The binder, an antibody Fv, covers a surface of a Microbacteriaceae acylphosphatase made up of a glycine-rich loop, the helix that follows it, a nearby loop bearing proline and tyrosine, and the C-terminal tail. The structures and binding effects described here all come from a structure prediction model, so treat them as plausible estimates, not measurements.

Target sequence: MKRVHIIVTGTVQGVGFRYATKAEAERLGVTGWVRNVGSDRVEAEVQGDDDRVDEMQRWLQHGPPYAAVERINVGDAAIVDGEERFRILRTE

Starting design: VH: QVQLVQSGAEVKKPGSSVKVSCKASGGSFSRYGIGWVRQAPGQGLEWVGSVIPVIGPANYARKFQGRVTITADKSSNIAYMELTSLRFEDTAVYYCARDNDNIADPDDDDNDEDSEVWGQGTTVTVSS VL: QSALTQPPSASGSPGQSVTISCTGTYNDNDPYVFHSWYQQHAGKVPKLMIFEGRKADSGVPDRFSGSKSGNTASLTVSGLQAEDEADYYCSSLSFDRFREVFGGGTKLTVL

In silico complex, binder last:
């Protein structure tokens, strides 16, 4: 089990990115959250089995069909005990 | 908060064209979807088309394909919908709307900002 | 292309629950197709109330809820109040094609 912190930069807002991210997270059985940041970023934390987190991270490199990801930054994050869902948070 | 102000009512003859404007204030169109929805008198809502200005081409409902052009001017924050070859059945209120892309899962600290902003509507009357 | 079918009317007494259905051709596991519910009072602009089961903003009363199963989306209004009398429209938004479709609308009457 691991947790990662991800920042996706590009044309990633207004294209259904956060909603598609939650759907993909639920399909993979990972927990965490996603939110818009500023006008050009999506920020997420993803937690689950290592192979599922890796798969989620690969999906985030492209996002939904109309997204244009220019850059992705990934770092480690501390495990959150008892996290049971994937949430869409308010814009930061 | 973004506000959308639309151009004034129009009375047009069959076969002519109309171009409705939708100006954003307090925010920008450039990264957000702009949708056009119409409502004929006593009828329901009907999607006309939508555009995300930074992505490019608009998408149109099939019944309007070939008669409608939706554009946005990033520098002025004005979106336009032009409908050509007007028919009597095109008489309707035409709305523009902007998705704020801010809907989140519920929590105790709810956001008061509207999720979708609508213009006041533009009445287009097609009459002989 | 897809049609969304709503009952033309619905009614309930104050304090009751009313559910409005919206049936179309779609897969509820499609990650790019989303369902919305709009409220429109007479003479007013439409207001987005529910998006994929979520309240659109803090101004939407908690008595409004949405769900979906198979090809049917549902809006439930619990604790019905007089101000809930309005027209309600479902919509289906495809983010992979940026296309939207509205249902025909349901006039909700509070008895």
């Amino acid at each position: 089990m691991k947790r990662v912190h991800i920042i996706v930069t590009g044309t990633v807002q207004g294209v259904g990115f956060r909603y598609a991210t939650k759907a993909e997270a639920e399909r993979l059985g990972v927990t965490g959250w996603v939110r818009n940041v500023g006008s050009d970023r999506v920020e997420a934390e993803v937690q689950g089995d290592d192979d599922r987190v890796d798969e989620m991270q690969r999906w985030l490199q492209h996002g939904p069909p109309y997204a244009a990801v220019e850059r992705i930054n990934v770092g480690d994050a501390a495990i959150v005990d008892g996290e049971e869902r994937f949430r869409i948070l308010r814009t930061e | 908060q973004v506000q959308l102000v639309q151009s004034g009512a129009e009375v047009k003859k069959p076969g002519s064209s109309v171009k409705v404007s939708c100006k954003a204030s307090g925010g920008s169109f450039s990264r957000y979807g702009i949708g056009w929805v119409r409502q004929a008198p006593g009828q329901g809502l009907e999607w006309v088309g939508s555009v995300i200005p930074v992505i490019g081409p608009a998408n149109y409902a099939r019944k309007f394909q070939g008669r409608v052009t939706i554009t946005a001017d990033k520098s002025s924050n004005i979106a336009y919908m032009e409908l050509t070859s007007l028919r009597f059945e095109d008489t309707a209120v035409y709305y523009c709307a902007r998705d704020n892309d801010n809907i989140a899962d519920p929590d105790d600290d709810d956001n008061d900002e509207d999720s979708e902003v609508w213009g006041q509507g533009t009445t287009v009357t097609v009459s002989s | 292309q897809s049609a969304l079918t709503q009952p033309p009317s619905a009614s309930g007494s104050p304090g009751q629950s009313v559910t409005i259905s919206c049936t179309g051709t779609y897969n509820d596991n499609d990650p790019y197709v989303f369902h919305s519910w709009y409220q429109q009072h007479a003479g007013k602009v439409p207001k987005l109330m529910i998006f994929e089961g979520r309240k659109a903003d803090s101004g939407v009363p908690d008595r409004f809820s949405g769900s979906k199963s198979g090809n049917t989306a549902s809006l439930t209004v619990s604790g019905l109040q007089a101000e809930d009398e309005a027209d309600y429209y479902c919509s289906s938004l495809s983010f992979d094609r940026f296309r939207e479709v509205f249902g025909g609308g349901t006039k909700l009457t509070v008895l």

Residues are numbered sequentially along each chain, not by an antibody scheme. Each round modifies the running best, initially the starting design, and is compared with it.

## Round 1: the middle of CDR-H3

Heavy-chain A104P makes a poorer predicted binder. Ala104 lies against Ile88, Leu89 and Arg90 in the target's tail. Proline restricts the backbone and removes its amide hydrogen, but the variant has no reliable pose from which to judge the consequences. The starting design stays.

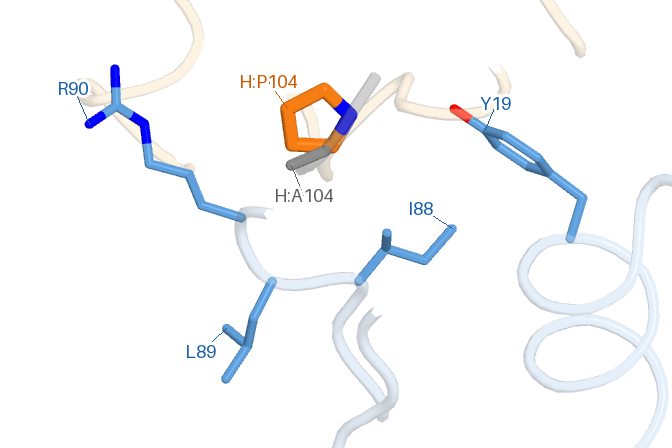
Heavy-chain A104P is shown with target Tyr19, Ile88, Leu89 and Arg90, with the old side chain gray, the new one orange and target residues blue. Each close-up shows one of several predicted models, with close polar atoms joined by dashes; the text goes by what most predictions agree on, which may be fewer bonds.

## Round 2: changes on both chains

Heavy-chain G33S/A104P with light-chain F34V/D96T is favored by the calculation and becomes the running best. On the heavy chain, position 33 has no consistent target contact before or after, and Pro104 leaves the tail. On the light chain, Val34 still packs against target Tyr19, while Thr96 loosens the contact with target Pro65.

Elsewhere, heavy-chain Asp105 loses its salt bridge to target Lys22, heavy-chain Asp110 gains one to target Arg90, and light-chain Tyr32 gains a hydrogen bond to target Glu24. No single change can be credited, but Pro104 is evidently acceptable in this company.

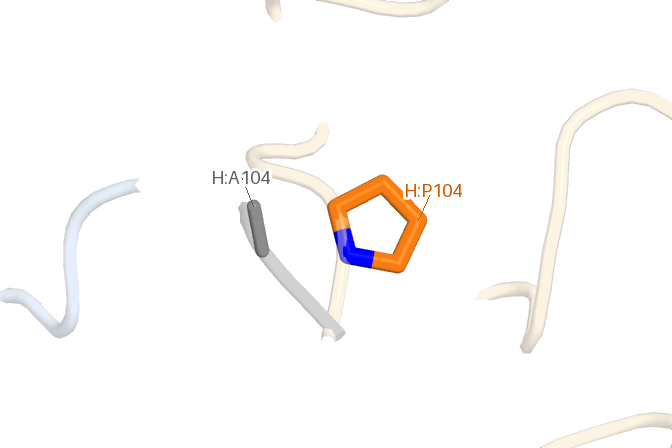
Heavy-chain A104P is shown with the old binder laid onto the new pose and no target residue near enough to draw.

## Round 3: a pair in CDR-H3

Heavy-chain N102G/E113D is predicted to stabilize the complex, and both changes are kept. Asn102 only grazes target Arg18 and Arg90, whereas Gly102 hydrogen-bonds to Arg18 through its backbone. Position 113 makes no lasting contact in either form.

Heavy-chain Asp101 shifts too, trading hydrogen bonds with target Gly14 and Asn36 for bonds to the backbone of Gly16, Phe17 and Tyr19. Glycine's flexibility may let the loop settle there, although its contribution is not isolated.

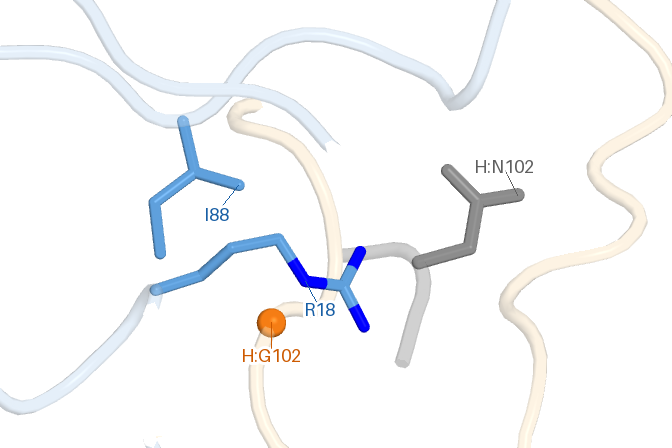
Heavy-chain N102G is shown with target Arg18 and Ile88, the old binder laid onto the new pose.

## Round 4: light-chain position 33

The calculation disfavors light-chain V33Q. Val33, in CDR-L1, makes a backbone hydrogen bond to target Tyr19. Gln33 loses it, and neighboring Tyr32 stops packing on target Glu24. Since glutamine offers the same backbone groups, the branched valine probably helps by holding the loop in shape.

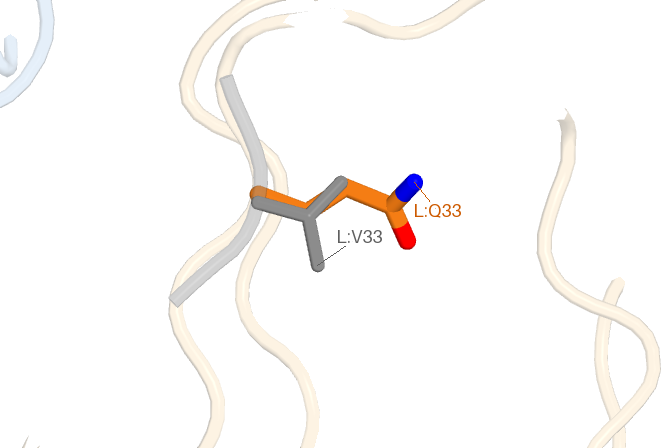
Light-chain V33Q is shown with no target residue near enough to draw.

## Round 5: aspartates in CDR-H3, with CDR-L3

Heavy-chain D101A/G102D/D110N with light-chain F95L gives a much poorer predicted binder. Heavy-chain Asp101 forms a salt bridge with target Arg18 and hydrogen-bonds to the backbone where the helix begins, a spot whose exposed amides suit a negative charge. Ala101 merely brushes the site. Asp102 makes its own bridge to Arg18, but without the bonds to target Gly16 and Phe17.

Heavy-chain Asn110 gives up a faint contact with target Arg90, and light-chain Leu95 keeps target Tyr19 but loses Gly16. The blame cannot be divided, though a carboxylate one position along does not rescue this combination.

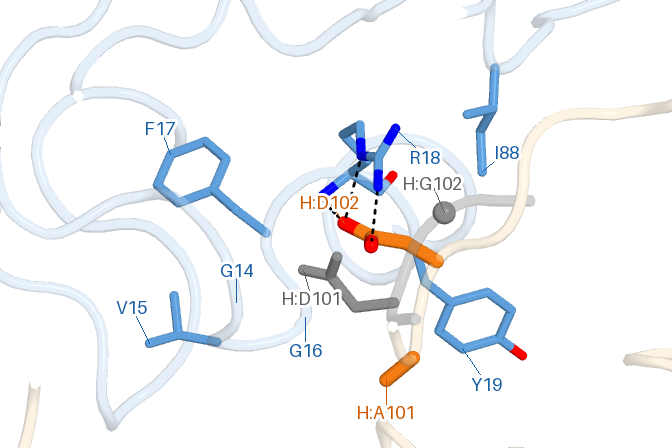
Heavy-chain D101A/G102D is shown with the target stretch from Gly14 to Tyr19, and Ile88.

## Round 6: heavy-chain position 101

On its own, heavy-chain D101N is predicted to destabilize the complex severely. Asparagine has nearly the shape of aspartate but no charge. It bonds to the target's Gly14 backbone and, through its own backbone, to Arg18, yet loses the salt bridge and the bonds to Gly16, Phe17 and Tyr19. This points to the carboxylate itself as what the site needs.

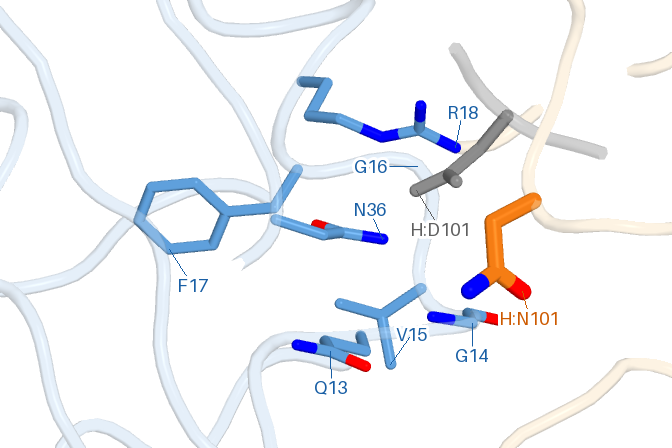
Heavy-chain D101N is shown with target Gln13 through Arg18, and Asn36.

## Round 7: light-chain position 97

Light-chain R97T is disfavored by the calculation. Arginine and threonine at this CDR-L3 position both just skim target Tyr66, so the local contacts explain little. Farther off, heavy-chain Asp101 slips from target Gly16 back toward Gly14 and Asn36, and heavy-chain Asn100 loses its hydrogen bond to target Arg18, suggesting an indirect effect.

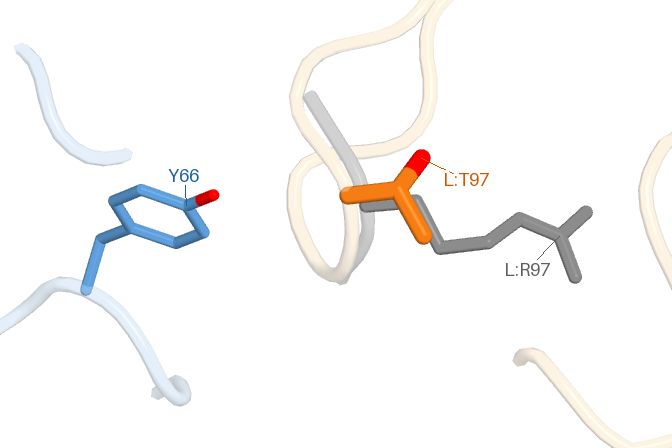
Light-chain R97T is shown with target Tyr66.

## Round 8: light-chain position 98

With light-chain F98D, the design is a far poorer predicted binder. Phe98 in CDR-L3 rests on target Val15 and Tyr66, and the aspartate variant yields no trustworthy pose. The likely cause is losing a broad nonpolar ring and presenting a charge to a hydrophobic patch.

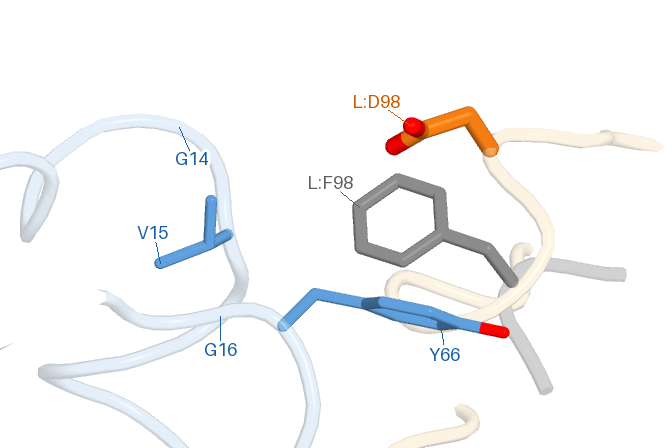
Light-chain F98D is shown with target Gly14, Val15, Gly16 and Tyr66.

## Round 9: CDR-L1, CDR-L3 and CDR-H3

The calculation strongly disfavors heavy-chain D110Y with light-chain P31E/Y32R/R97K. Light-chain Tyr32 packs against target Ala20, Ala23, Glu24, Trp59, Pro64 and Pro65, hydrogen-bonding to Glu24 and Trp59. Arg32 replaces all of this with a salt bridge to Glu24.

Heavy-chain Tyr110 and light-chain Glu31 lose marginal contacts, and light-chain Lys97 still skims target Tyr66. The missing ring is the leading suspect, although heavy-chain Asp101 also loses its bond to target Gly16.

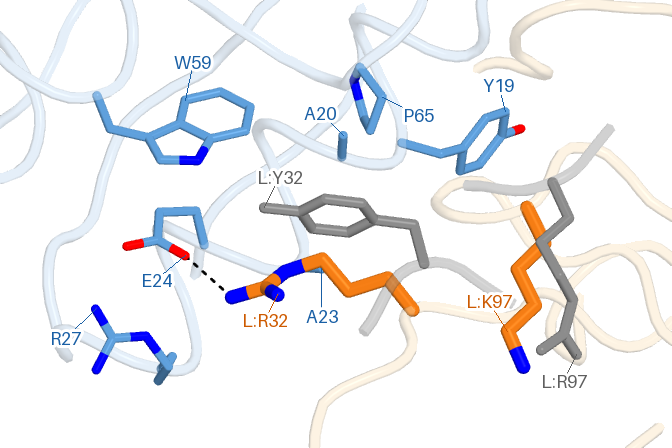
Light-chain Y32R/R97K is shown with target residues including Ala20, Ala23, Glu24, Trp59 and Pro65.

## Round 10: threonines and a lysine

Heavy-chain S33T/N100T/D110T with light-chain Y32K is predicted to destabilize the complex greatly. Heavy-chain Ser33 and Asp110 have only glancing contacts, but Asn100 hydrogen-bonds to target Arg18, and light-chain Tyr32 nestles against the target helix. The variant cannot be placed with confidence, so its contacts are unknown. Lysine may be a poor substitute for the ring, but the other changes could contribute.

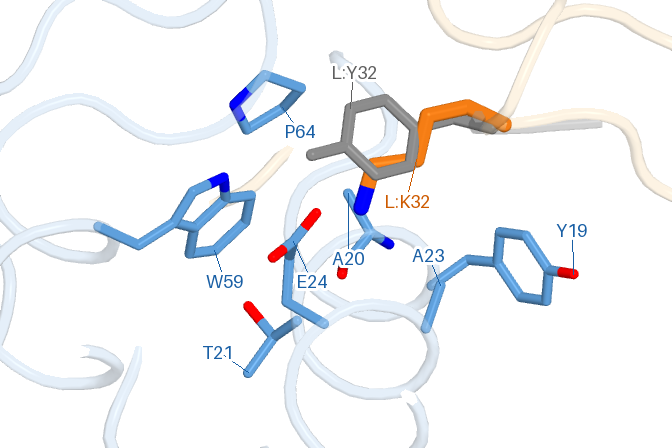
Light-chain Y32K is laid onto the earlier design's pose, with target residues including Ala20, Ala23, Glu24 and Trp59.

## Round 11: heavy-chain position 31

Heavy-chain R31Y yields a poorer predicted binder. In CDR-H1, Tyr31 retains arginine's backbone hydrogen bond to target Gly14 and its packing on Ser39, but loses Gln13. A long, flexible side chain seems to follow this polar edge better than a rigid ring.

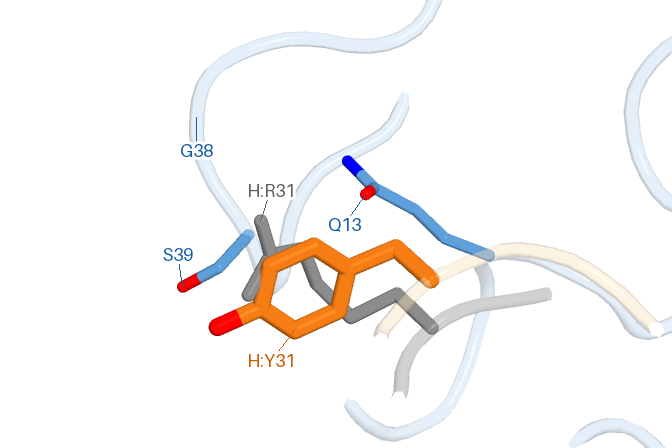
Heavy-chain R31Y is shown with target Gln13, Gly38 and Ser39.

## Round 12: heavy-chain position 54

Heavy-chain V54M leaves predicted binding about the same. Val54 in CDR-H2 packs on target Thr11, while methionine only grazes it, suggesting that a close fit here adds little. Valine stays, and the round 3 design remains the running best.

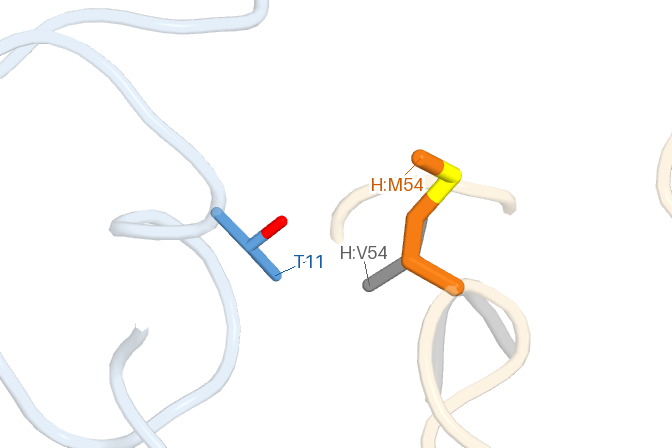
Heavy-chain V54M is shown with target Thr11.

## Round 13: heavy-chain position 57

The calculation favors heavy-chain P57T, which joins the running best. Pro57 in CDR-H2 has no regular contact with the target, whereas Thr57 packs on target Tyr66. Releasing proline's backbone constraint may let the loop approach that ring. Light-chain Phe51 also gains packing on target Tyr19, while heavy-chain Asp114 loses its bonds to target Arg18 and Thr91.

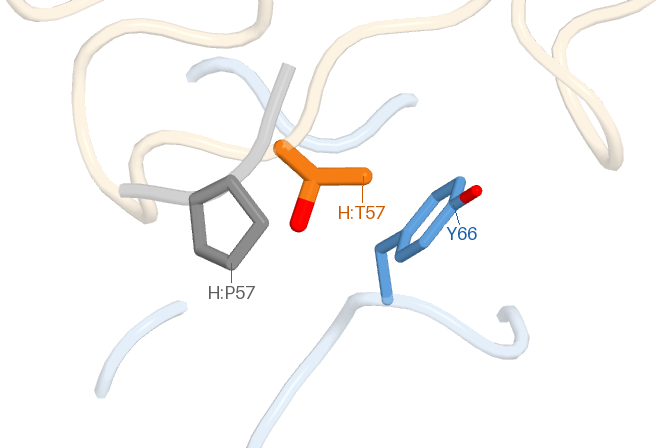
Heavy-chain P57T is shown with target Tyr66.

## Round 14: bulkier side chains

Heavy-chain D101Y/P104F/D108L with light-chain F51W is a much poorer predicted binder. On the heavy chain, Tyr101 only brushes target Gly16, forfeiting aspartate's salt bridge and backbone bonds. Phe104 loses proline's packing on target Leu89 and Arg90, though Leu108 gains contact with Ile88. Light-chain Trp51, in the framework, loosens the contact with target Tyr19. Given round 6, losing Asp101 could account for much of the damage.

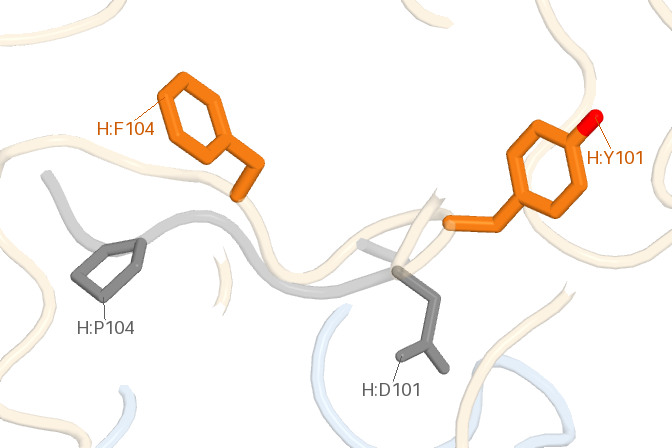
Heavy-chain D101Y/P104F is shown with the old binder laid onto the new pose and no target residue near enough to draw.

## Round 15: light-chain position 97 again

Light-chain R97T, now alongside heavy-chain Thr57, is predicted to stabilize the complex and is carried forward. Position 97 again only skims target Tyr66, before and after. Elsewhere, light-chain Tyr32 regains packing and a hydrogen bond with target Glu24, and light-chain Arg54 no longer sits near the like-charged target Lys22, though heavy-chain Asp105 loses contacts with the tail. The contrast with round 7 suggests an indirect effect that depends on the surrounding sequence.

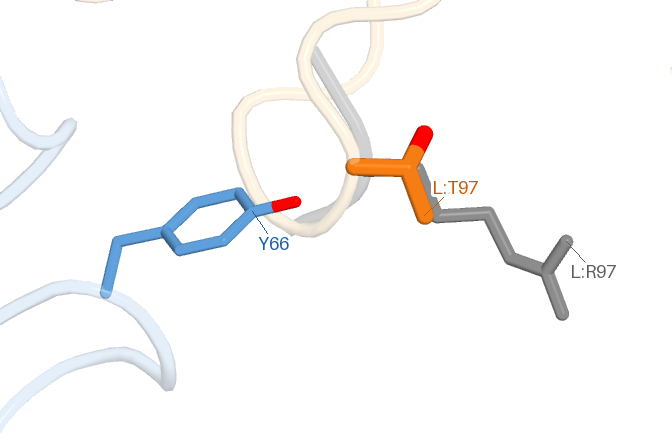
Light-chain R97T is shown with target Tyr66.

## Round 16: light-chain position 32

Light-chain Y32W is disfavored by the calculation. Tryptophan keeps packing on target Ala20 and Trp59 and reaches Tyr19, Pro64 and Pro65. However, it leaves Ala23 and Glu24 and loses the hydrogen bonds to Glu24 and Trp59. Extra aromatic surface apparently does not make up for tyrosine's hydroxyl.

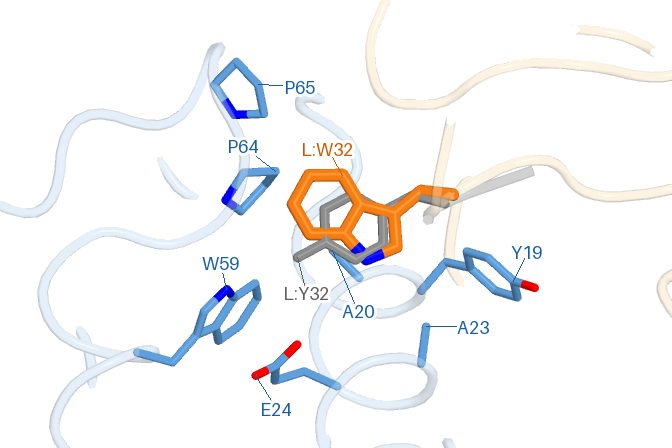
Light-chain Y32W is shown with target Tyr19, Ala20, Ala23, Glu24, Trp59, Pro64 and Pro65.

## Round 17: valine and isoleucine

Heavy-chain V54I/I103V is predicted to destabilize the complex. Ile54 packs on target Thr11 as valine does, and Val103 trades a faint contact with target Ile88 for a backbone hydrogen bond to Tyr19. Neither explains the loss. Light-chain Arg54 returns to the vicinity of target Lys22, so repulsion may contribute.

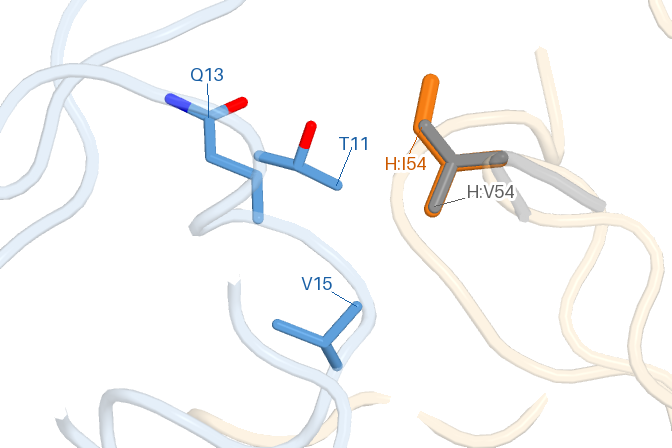
Heavy-chain V54I is shown with target Thr11, Gln13 and Val15.

## What this target wants

The best design overall comes from round 15 and carries heavy-chain G33S/P57T/N102G/A104P/E113D and light-chain F34V/D96T/R97T. It is a far better predicted binder than the starting design, with a confidently modelled interface.

Final design: VH: QVQLVQSGAEVKKPGSSVKVSCKASGGSFSRYSIGWVRQAPGQGLEWVGSVIPVIGTANYARKFQGRVTITADKSSNIAYMELTSLRFEDTAVYYCARDNDGIPDPDDDDNDDDSEVWGQGTTVTVSS VL: QSALTQPPSASGSPGQSVTISCTGTYNDNDPYVVHSWYQQHAGKVPKLMIFEGRKADSGVPDRFSGSKSGNTASLTVSGLQAEDEADYYCSSLSFTTFREVFGGGTKLTVL

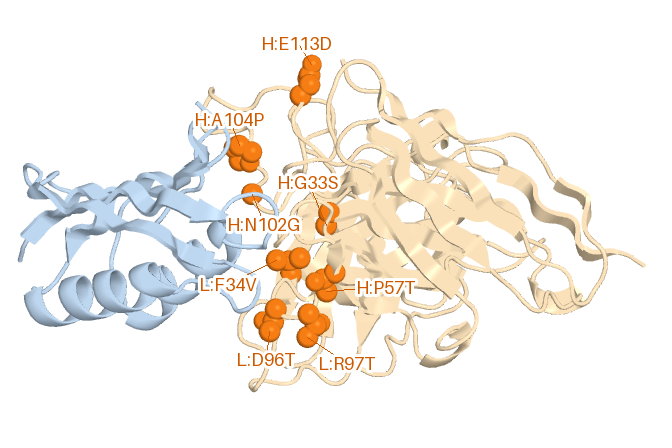
The whole final complex is shown with the target pale blue, the binder pale orange and side chains that differ from the start as orange spheres.

The predictions favor a carboxylate at heavy-chain 101, paired with target Arg18 and the backbone at the start of the helix. Heavy-chain Asn100 and Gly102 flank it and also bond to Arg18. Every variant lacking Asp101 fares far worse.

Around that center, they favor tyrosine at light-chain 32, packing against the target helix and hydrogen-bonding to Glu24 and Trp59, and phenylalanine at light-chain 98, covering target Val15 and Tyr66. Heavy-chain Ile52, Ile55 and Thr57 add packing on Tyr66, while light-chain Val34, Phe51 and Phe95 surround target Tyr19. At the edges, the calculation prefers arginine at heavy-chain 31 and valine at light-chain 33. Contacts with the target's tail shift often and seem less dependable.

The predictions argue against neutralizing heavy-chain Asp101, replacing light-chain Tyr32 or Phe98 with charged residues, or assuming that a larger side chain fits better. Heavy-chain A104P and light-chain R97T each appear in both losing and winning designs, so judge such changes in the sequence that will carry them.